# Single Mutations in a Nanobody Against the Ferric Uptake Regulation Protein

The target was the bacterial ferric uptake regulation protein: MRHDAVIALLTRHGIQPSAQRVAVADYVLFTDEHPSADRVFAKVRKVLPVLSRATVYNTLNLLVRKGLLRELVLAEGKVVFDPKLERHHHFVDEATGRIFDVPWEALEVRKVTDLEDFEVAEYQVVLRGRRAQRRK

The starting nanobody, numbered sequentially like the target, was: QVQLQESGGGLVQAGGSLRLSCAASGSTFRISYMGWYRQAPGKLRELVAAIIRNGLTYYADSVKGRFTISRDNAKNTVYLQMNSLKAEDTAVYYCNAEYRRSGTDYDYWGQGTQVTVSS

Co-folded model of the target and the binder:
């Protein structure tokens, strides 16, 4: 029962597992998408009509602070949430707005540690373009 | 119709190891959650370990560091490697999976496999 796992995970990280917080976490931690807060609200409200927008924002931010969810800041301040904690890169299909994961080893970013003025703690690559047509 | 089959249980001495397997068969569309539960006589069923998503894992405090959950997507199988077994690990172990179909999650359980740890 994945609700049991969600409750246990929240509790371990010091998050009181209210019904609304559990509903938000149950959606966002298991999605393959990169939802915005507004998309999370729209999806979860369908199964929990009493859900408040404030609870969605607060829960998503709490999950990010506790390391259970990543925040991805896109161009022009657009923010989406990424449940995949393993490091990876992203591809944004500009025709559809869909975001895809790109394996870390699929790209090589050279000389990151050679930057003399900076101690780089992390980096990520966001690629933009159009999705290639799939071949048989 | 999804069916779960546990295997790998048995009798083992304290300090020993067992590896449980749970194979999923039937019409599996998309697995969103797989976990292991256990129930000792007279106790409530408790969550032992889970793969929550894309490698995000949970372990109960009582088994953390001793048990490892893993998944083979090609075989639709989840494993529980149990090391340094203790008498208090004696229980029936149940595999649980949730599958998404048409936007609805369906909950499935195996029949259970007995693990007995002797002193």
């Amino acid at each position: 029962m994945r609700h049991d796992a969600v409750i246990a995970l929240l509790t371990r990280h010091g998050i009181q597992p209210s019904a609304q917080r559990v509903a938000v976490a149950d959606y966002v931690l298991f999605t393959d998408e990169h939802p915005s807060a507004d998309r999370v609200f729209a999806k979860v409200r369908k199964v929990l009509p009493v859900l408040s927008r404030a609870t969605v924002y607060n829960t998503l931010n709490l999950l990010v602070r506790k390391g259970l969810l990543r925040e991805l800041v896109l161009a022009e301040g657009k923010v989406v949430f990424d449940p995949k904690l393993e490091r990876h890169h992203h591809f944004v299909d500009e025709a559809t707005g869909r975001i895809f994961d790109v394996p870390w080893e699929a790209l090589e970013v050279r000389k990151v540690t050679d930057l003399e003025d900076f101690e780089v703690a992390e980096y990520q690559v966001v690629l933009r373009g159009r999705r290639a047509q799939r071949r048989k | 119709q999804v069916q779960l089959q546990e295997s790998g249980g048995g009798l083992v001495q304290a300090g020993g190891s067992l590896r449980l397997s749970c194979a999923a068969s039937g019409s599996t569309f998309r697995i969103s959650y797989m976990g292991w539960y256990r129930q000792a006589p007279g106790k409530l069923r408790e969550l032992v370990a889970a793969i929550i998503r894309n490698g995000l894992t949970y372990y109960a405090d009582s088994v953390k560091g001793r048990f490892t959950i893993s998944r083979d997507n090609a075989k639709n199988t989840v494993y529980l490697q149990m090391n340094s077994l203790k008498a208090e690990d004696t229980a029936v172990y149940y595999c649980n999976a949730e599958y998404r179909r048409s936007g609805t999650d369906y909950d499935y359980w195996g029949q259970g496999t007995q693990v007995t740890v002797s002193s």

All structures and changes in binding described here were computed rather than measured.

## 1. D107E

The first step, D107E in CDR3, was predicted to bind more tightly than the starting nanobody. Asp107 had only grazed the target's Met1, and Glu107 did the same. The mutation kept the negative charge and added a methylene group, but the contacts did not explain the gain. This variant became the working design.

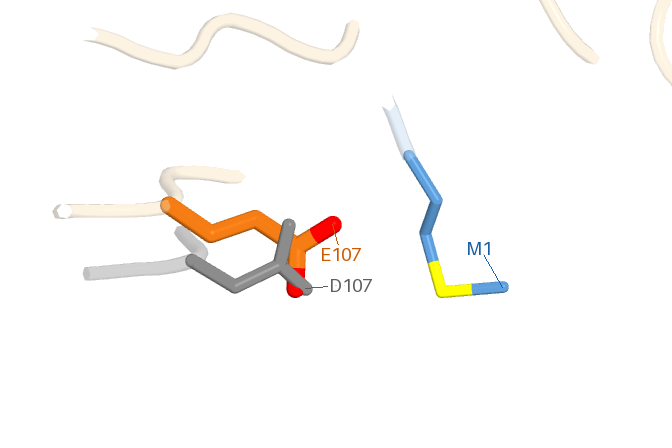
D107E beside Met1, with the old side chain in gray, the new one in orange and target residues in blue. The close-ups each come from a single predicted structure, whose polar contacts are dashed; only those that persist from model to model count as bonds in the text.

## 2. I52N

The calculation strongly disfavored I52N in CDR2. Ile52 had rested against the target's Leu9 and Phe30, whereas the asparagine variant could not be placed reliably on the target. A polar amide is costly to bury between hydrocarbon side chains, which suggested that this patch needed a nonpolar partner. Ile52 was retained.

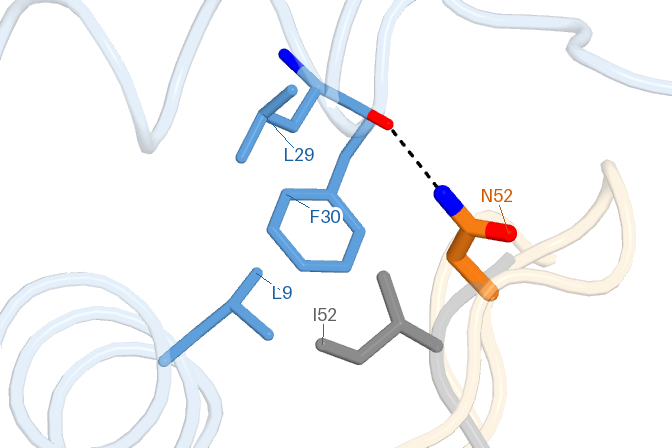
I52N with target residues Leu9, Leu29 and Phe30.

## 3. N96L

With N96L in CDR3, predicted affinity was much lower. Asn96 had formed a hydrogen bond to the backbone of the target's Met1, and the leucine variant yielded no dependable model of the complex. Leucine is similar in size, but its side chain cannot form hydrogen bonds, so it may have left a backbone group without a partner. The mutation was discarded.

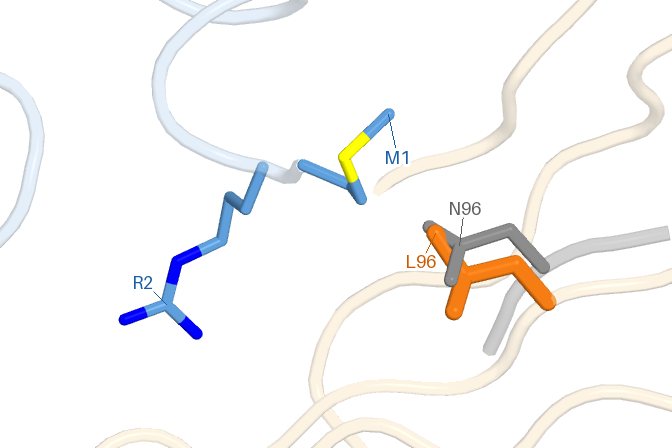
N96L near the target's Met1 and Arg2.

## 4. E98D

E98D, also in CDR3, was favored by the calculation. Glu98 had lain against the target's Met1 and Arg2 and hydrogen-bonded to the Arg2 backbone; the shorter Asp98 kept only the side-on contact with Arg2. Elsewhere, the nanobody's Tyr37 gained a hydrogen bond to target Asp4, and its Tyr58 reached target Leu9. A smaller acid perhaps let the surfaces settle together while keeping negative charge near the arginine. Asp98 joined Glu107 in the working design.

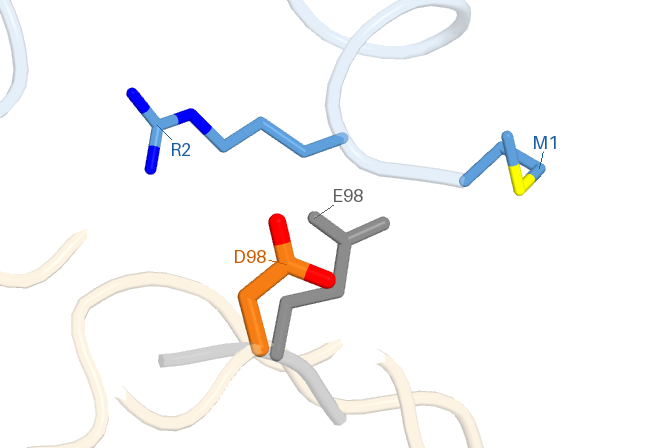
E98D alongside target residues Met1 and Arg2.

## 5. E107R

Reversing a CDR3 charge with E107R lowered the predicted affinity. Glu107 lay against the target's Met1 in the working design, as did Arg107 in the variant, so the contacts offered no explanation. A positive charge may have been unwelcome near the target's amino terminus and Arg2, although charge alone could not account for the earlier advantage of glutamate over aspartate. Glu107 stayed.

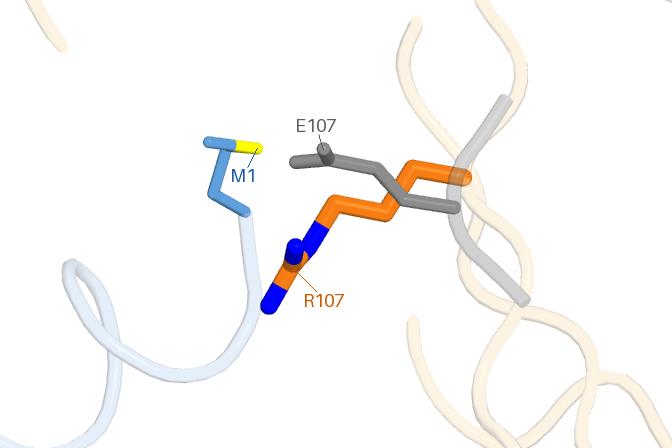
E107R next to the target's Met1.

## 6. L56N

The CDR2 variant L56N was predicted to bind much more weakly. Leu56 had nestled against the target's Leu68 and Leu85, and with asparagine the binding arrangement became uncertain. As at position 52, the likely cause was a polar group facing a hydrophobic surface, where it would shed water without finding good replacement hydrogen bonds. The working design kept Leu56.

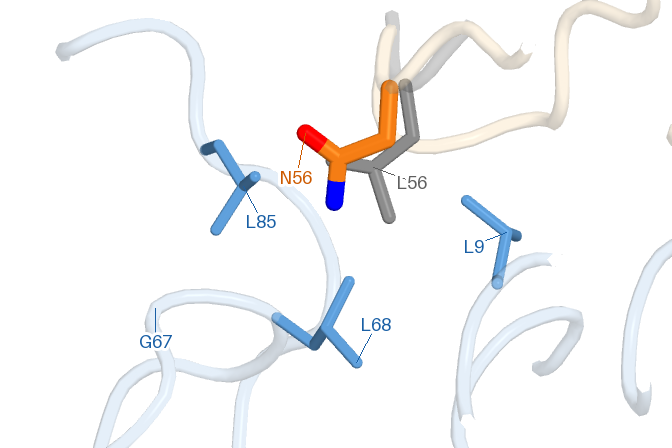
L56N among target residues Leu9, Gly67, Leu68 and Leu85.

## 7. Y33E

Y33E in CDR1 was heavily disfavored by the calculation. Tyr33 had covered the target's Met1, Arg2 and Ala5, while the glutamate variant gave no trustworthy complex. Although an acid could in principle pair with Arg2, the broad surface of the tyrosine ring appeared to matter more here. The mutation was not carried forward.

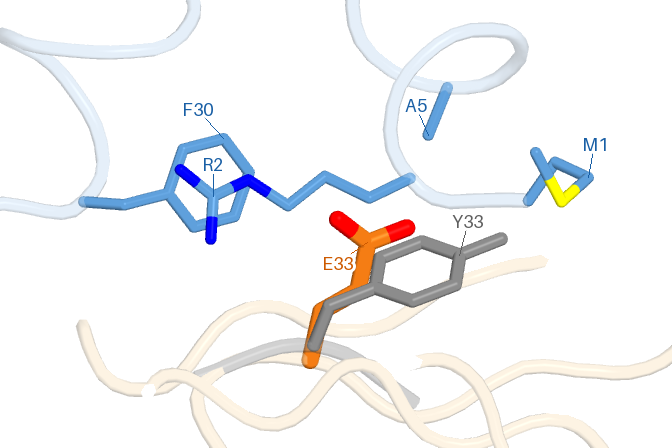
Y33E, superimposed on the earlier design's pose, with target residues Met1, Arg2, Ala5 and Phe30.

## 8. D105N

Predicted affinity fell with D105N in CDR3. Asp105 had formed a salt bridge with the target's Arg2, which Asn105 only brushed. The nanobody's Arg100 also lost its hydrogen bond to the backbone of target Phe30, although its Leu56 gained contact with target Leu9. Because asparagine nearly matches aspartate in shape, the loss pointed to the missing charge. Asp105 was kept.

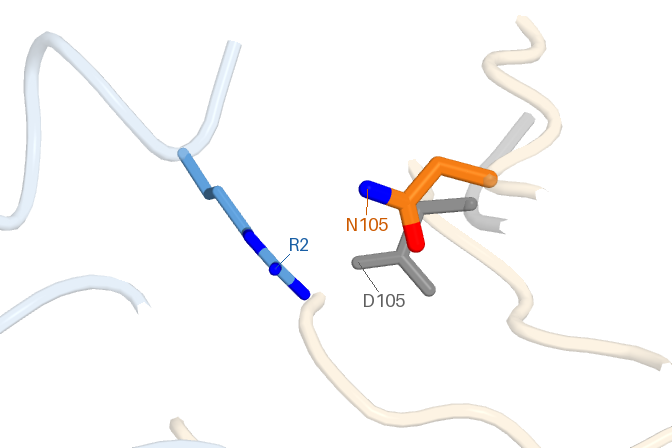
D105N facing the target's Arg2.

## 9. Y58L

The mutation Y58L in CDR2 gave a far lower predicted affinity. Tyr58 had lain over the target's Ala8 and Leu9; Leu58 touched both and Ala5 as well. The nanobody's Leu56 gained contact with target Leu9, but its Tyr37 lost the hydrogen bond to target Asp4. Touching more residues evidently did not ensure a better fit, and a flat ring may have suited this helix better than a branched chain. Tyr58 remained.

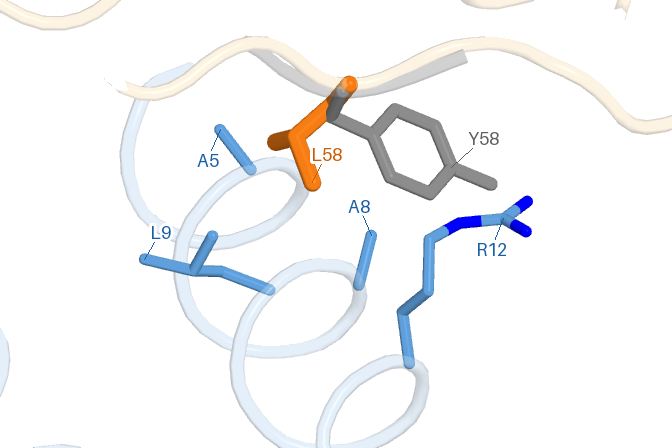
Y58L against target residues Ala5, Ala8, Leu9 and Arg12.

## 10. D98I

D98I in CDR3 was predicted to bind far more weakly. Asp98 had sat against the target's Arg2, and no reliable placement emerged with isoleucine. Both acids had been accommodated here, so the likely problem was exchanging a carboxylate for a branched hydrocarbon beside a positive charge. The working design retained Asp98.

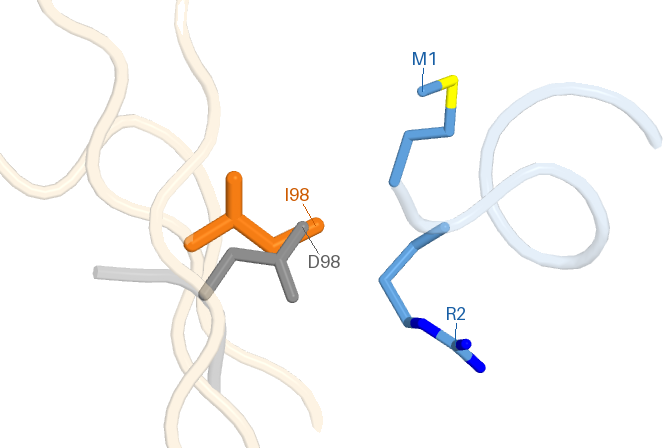
D98I close to the target's Met1 and Arg2.

## 11. S32N

The calculation strongly favored S32N in CDR1. Asn32 touched the target's Phe30, as Ser32 had, and the differences lay elsewhere. The nanobody's Tyr33 gained a hydrogen bond to the backbone of target Met1, and its Arg53 both settled against target Phe30 and hydrogen-bonded to that residue's backbone. Meanwhile, nanobody residues Leu47 and Asn54 lost contact with target Ala5 and Pro83, respectively. The larger amide may have helped position the neighboring loops. Asn32 entered the working design alongside Asp98 and Glu107.

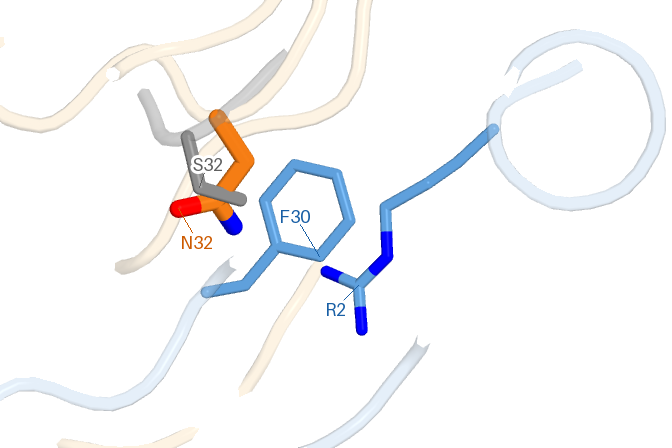
S32N with the target's Arg2 and Phe30.

## 12. Y58L

Introduced with Asn32 now present, Y58L was predicted to bind more weakly than the working design. Tyr58 had contacted the target's Ala8 and Leu9, whereas Leu58 contacted Ala5 and Leu9. Within the nanobody, Tyr37 moved against target Met1, but Tyr33 lost its hydrogen bond to the Met1 backbone and Ile52 lost contact with target Leu9. The penalty was smaller than in step 9, yet it again suggested that the ring helped seat the interface. Tyr58 was retained.

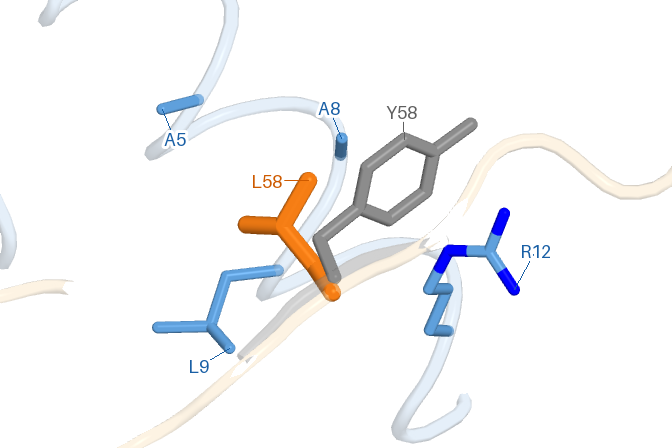
Y58L in the Asn32 background, with target residues Ala5, Ala8, Leu9 and Arg12.

## 13. Y33W

For Y33W in CDR1, predicted affinity dropped sharply. Tyr33 had hydrogen-bonded to the backbone of the target's Met1 and lain across Met1, Arg2 and Ala5; Trp33 kept only Ala5. The nanobody's Asn54 lost a hydrogen bond to the backbone of target Leu68 and its Tyr58 left target Leu9, while its Tyr37 gained contact with Met1. Together with Y33E, this suggested a need for tyrosine's particular shape and hydroxyl group, which a larger aromatic could not supply. The mutation was dropped.

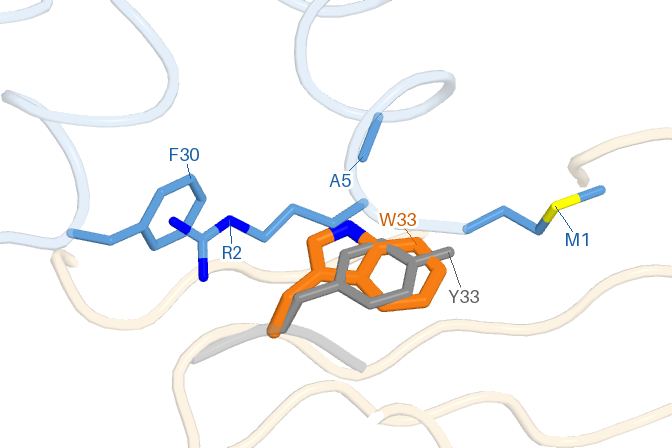
Y33W amid target residues Met1, Arg2, Ala5 and Phe30.

## 14. A50P

A50P in CDR2 was disfavored by the calculation. Ala50 had scarcely reached the target's Ala5, and Pro50 made fuller contact. The nanobody's Arg30 gained a hydrogen bond to the backbone of target Phe30, and its Tyr37 and Leu47 met target Met1 and Asp4, respectively. However, the interactions that Tyr33 and Arg53 had gained in step 11 disappeared. Proline, which constrains the backbone and lacks an amide hydrogen, may have shifted the binding surface. Ala50 stayed.

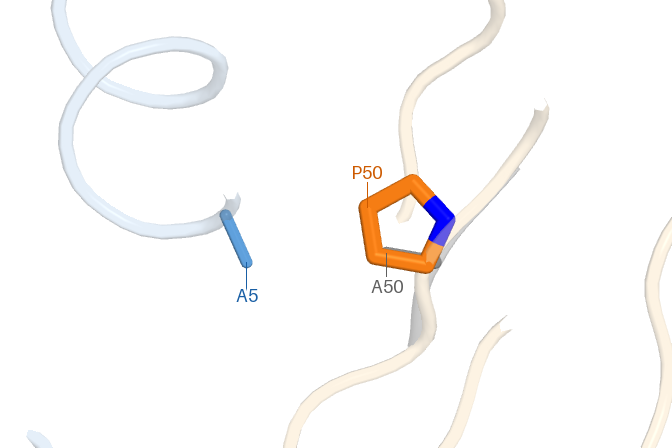
A50P opposite the target's Ala5.

## 15. D105Y

The CDR3 variant D105Y was predicted to bind much more weakly. Tyr105 lay against the target's Arg2 but could not reproduce the salt bridge of Asp105. The nanobody's Arg100 lost both its hydrogen bond to the backbone of target Phe30 and its salt bridge with target Asp32, and its Asn54 lost the hydrogen bond to the target's Leu68 backbone. As with D105N, removing the charge probably mattered, and the added bulk may have worsened the disruption. Asp105 was kept.

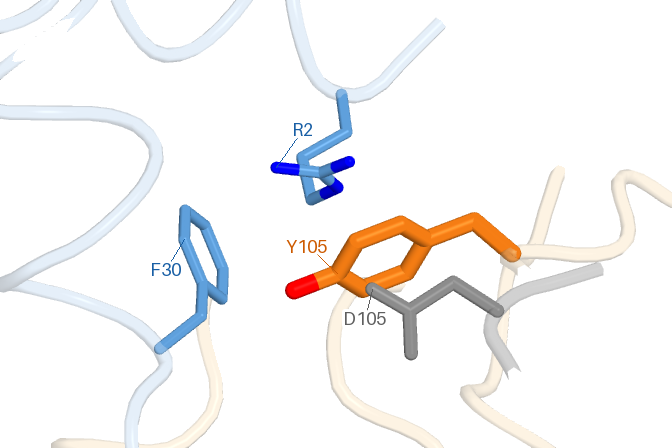
D105Y with target residues Arg2 and Phe30.

## The final design and the target's preferences

The best design carried S32N, E98D and D107E. It was predicted to bind much more tightly than the starting nanobody, and its interface was modelled with confidence.

Its sequence was: QVQLQESGGGLVQAGGSLRLSCAASGSTFRINYMGWYRQAPGKLRELVAAIIRNGLTYYADSVKGRFTISRDNAKNTVYLQMNSLKAEDTAVYYCNADYRRSGTDYEYWGQGTQVTVSS

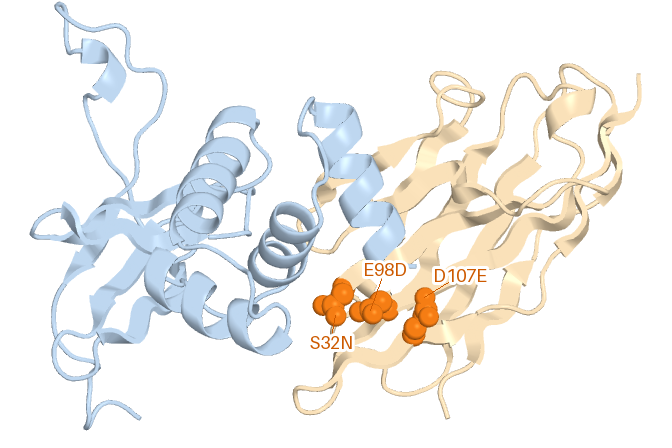
The whole final complex, with the target in pale blue, the nanobody in pale orange and the side chains that differ from the start as orange spheres.

Around the target's Met1 and Arg2, the predictions favored negative charge and well-placed hydrogen bonds. The nanobody's Asp98 and Asp105 both formed salt bridges with Arg2 in the final model, while its Tyr33, Tyr37 and Asn96 bonded to the Met1 backbone. Aspartate was preferred at position 98 and glutamate at 107.

Across the target's Ala8, Leu9, Phe30, Leu68 and Leu85, the predictions favored the nonpolar surfaces of nanobody residues Ile52, Leu56 and Tyr58. Asparagine was preferred to serine at position 32, beside target Phe30, apparently through its effect on neighbors. The nanobody's Arg53 and Arg100 paired with target Asp32, and its Asp61 with target Arg12, although these positions were never mutated.

The changes to avoid, according to the predictions, were polar replacements at nanobody positions 52 and 56, loss of the acids at 98, 105 and 107, leucine at 96, proline at 50, and substitution of the tyrosines at 33 and 58. Overall, the calculation favored modest changes that preserved acids near the target's Arg2, hydrogen bonds to its Met1 backbone and close hydrophobic contact around its Leu9.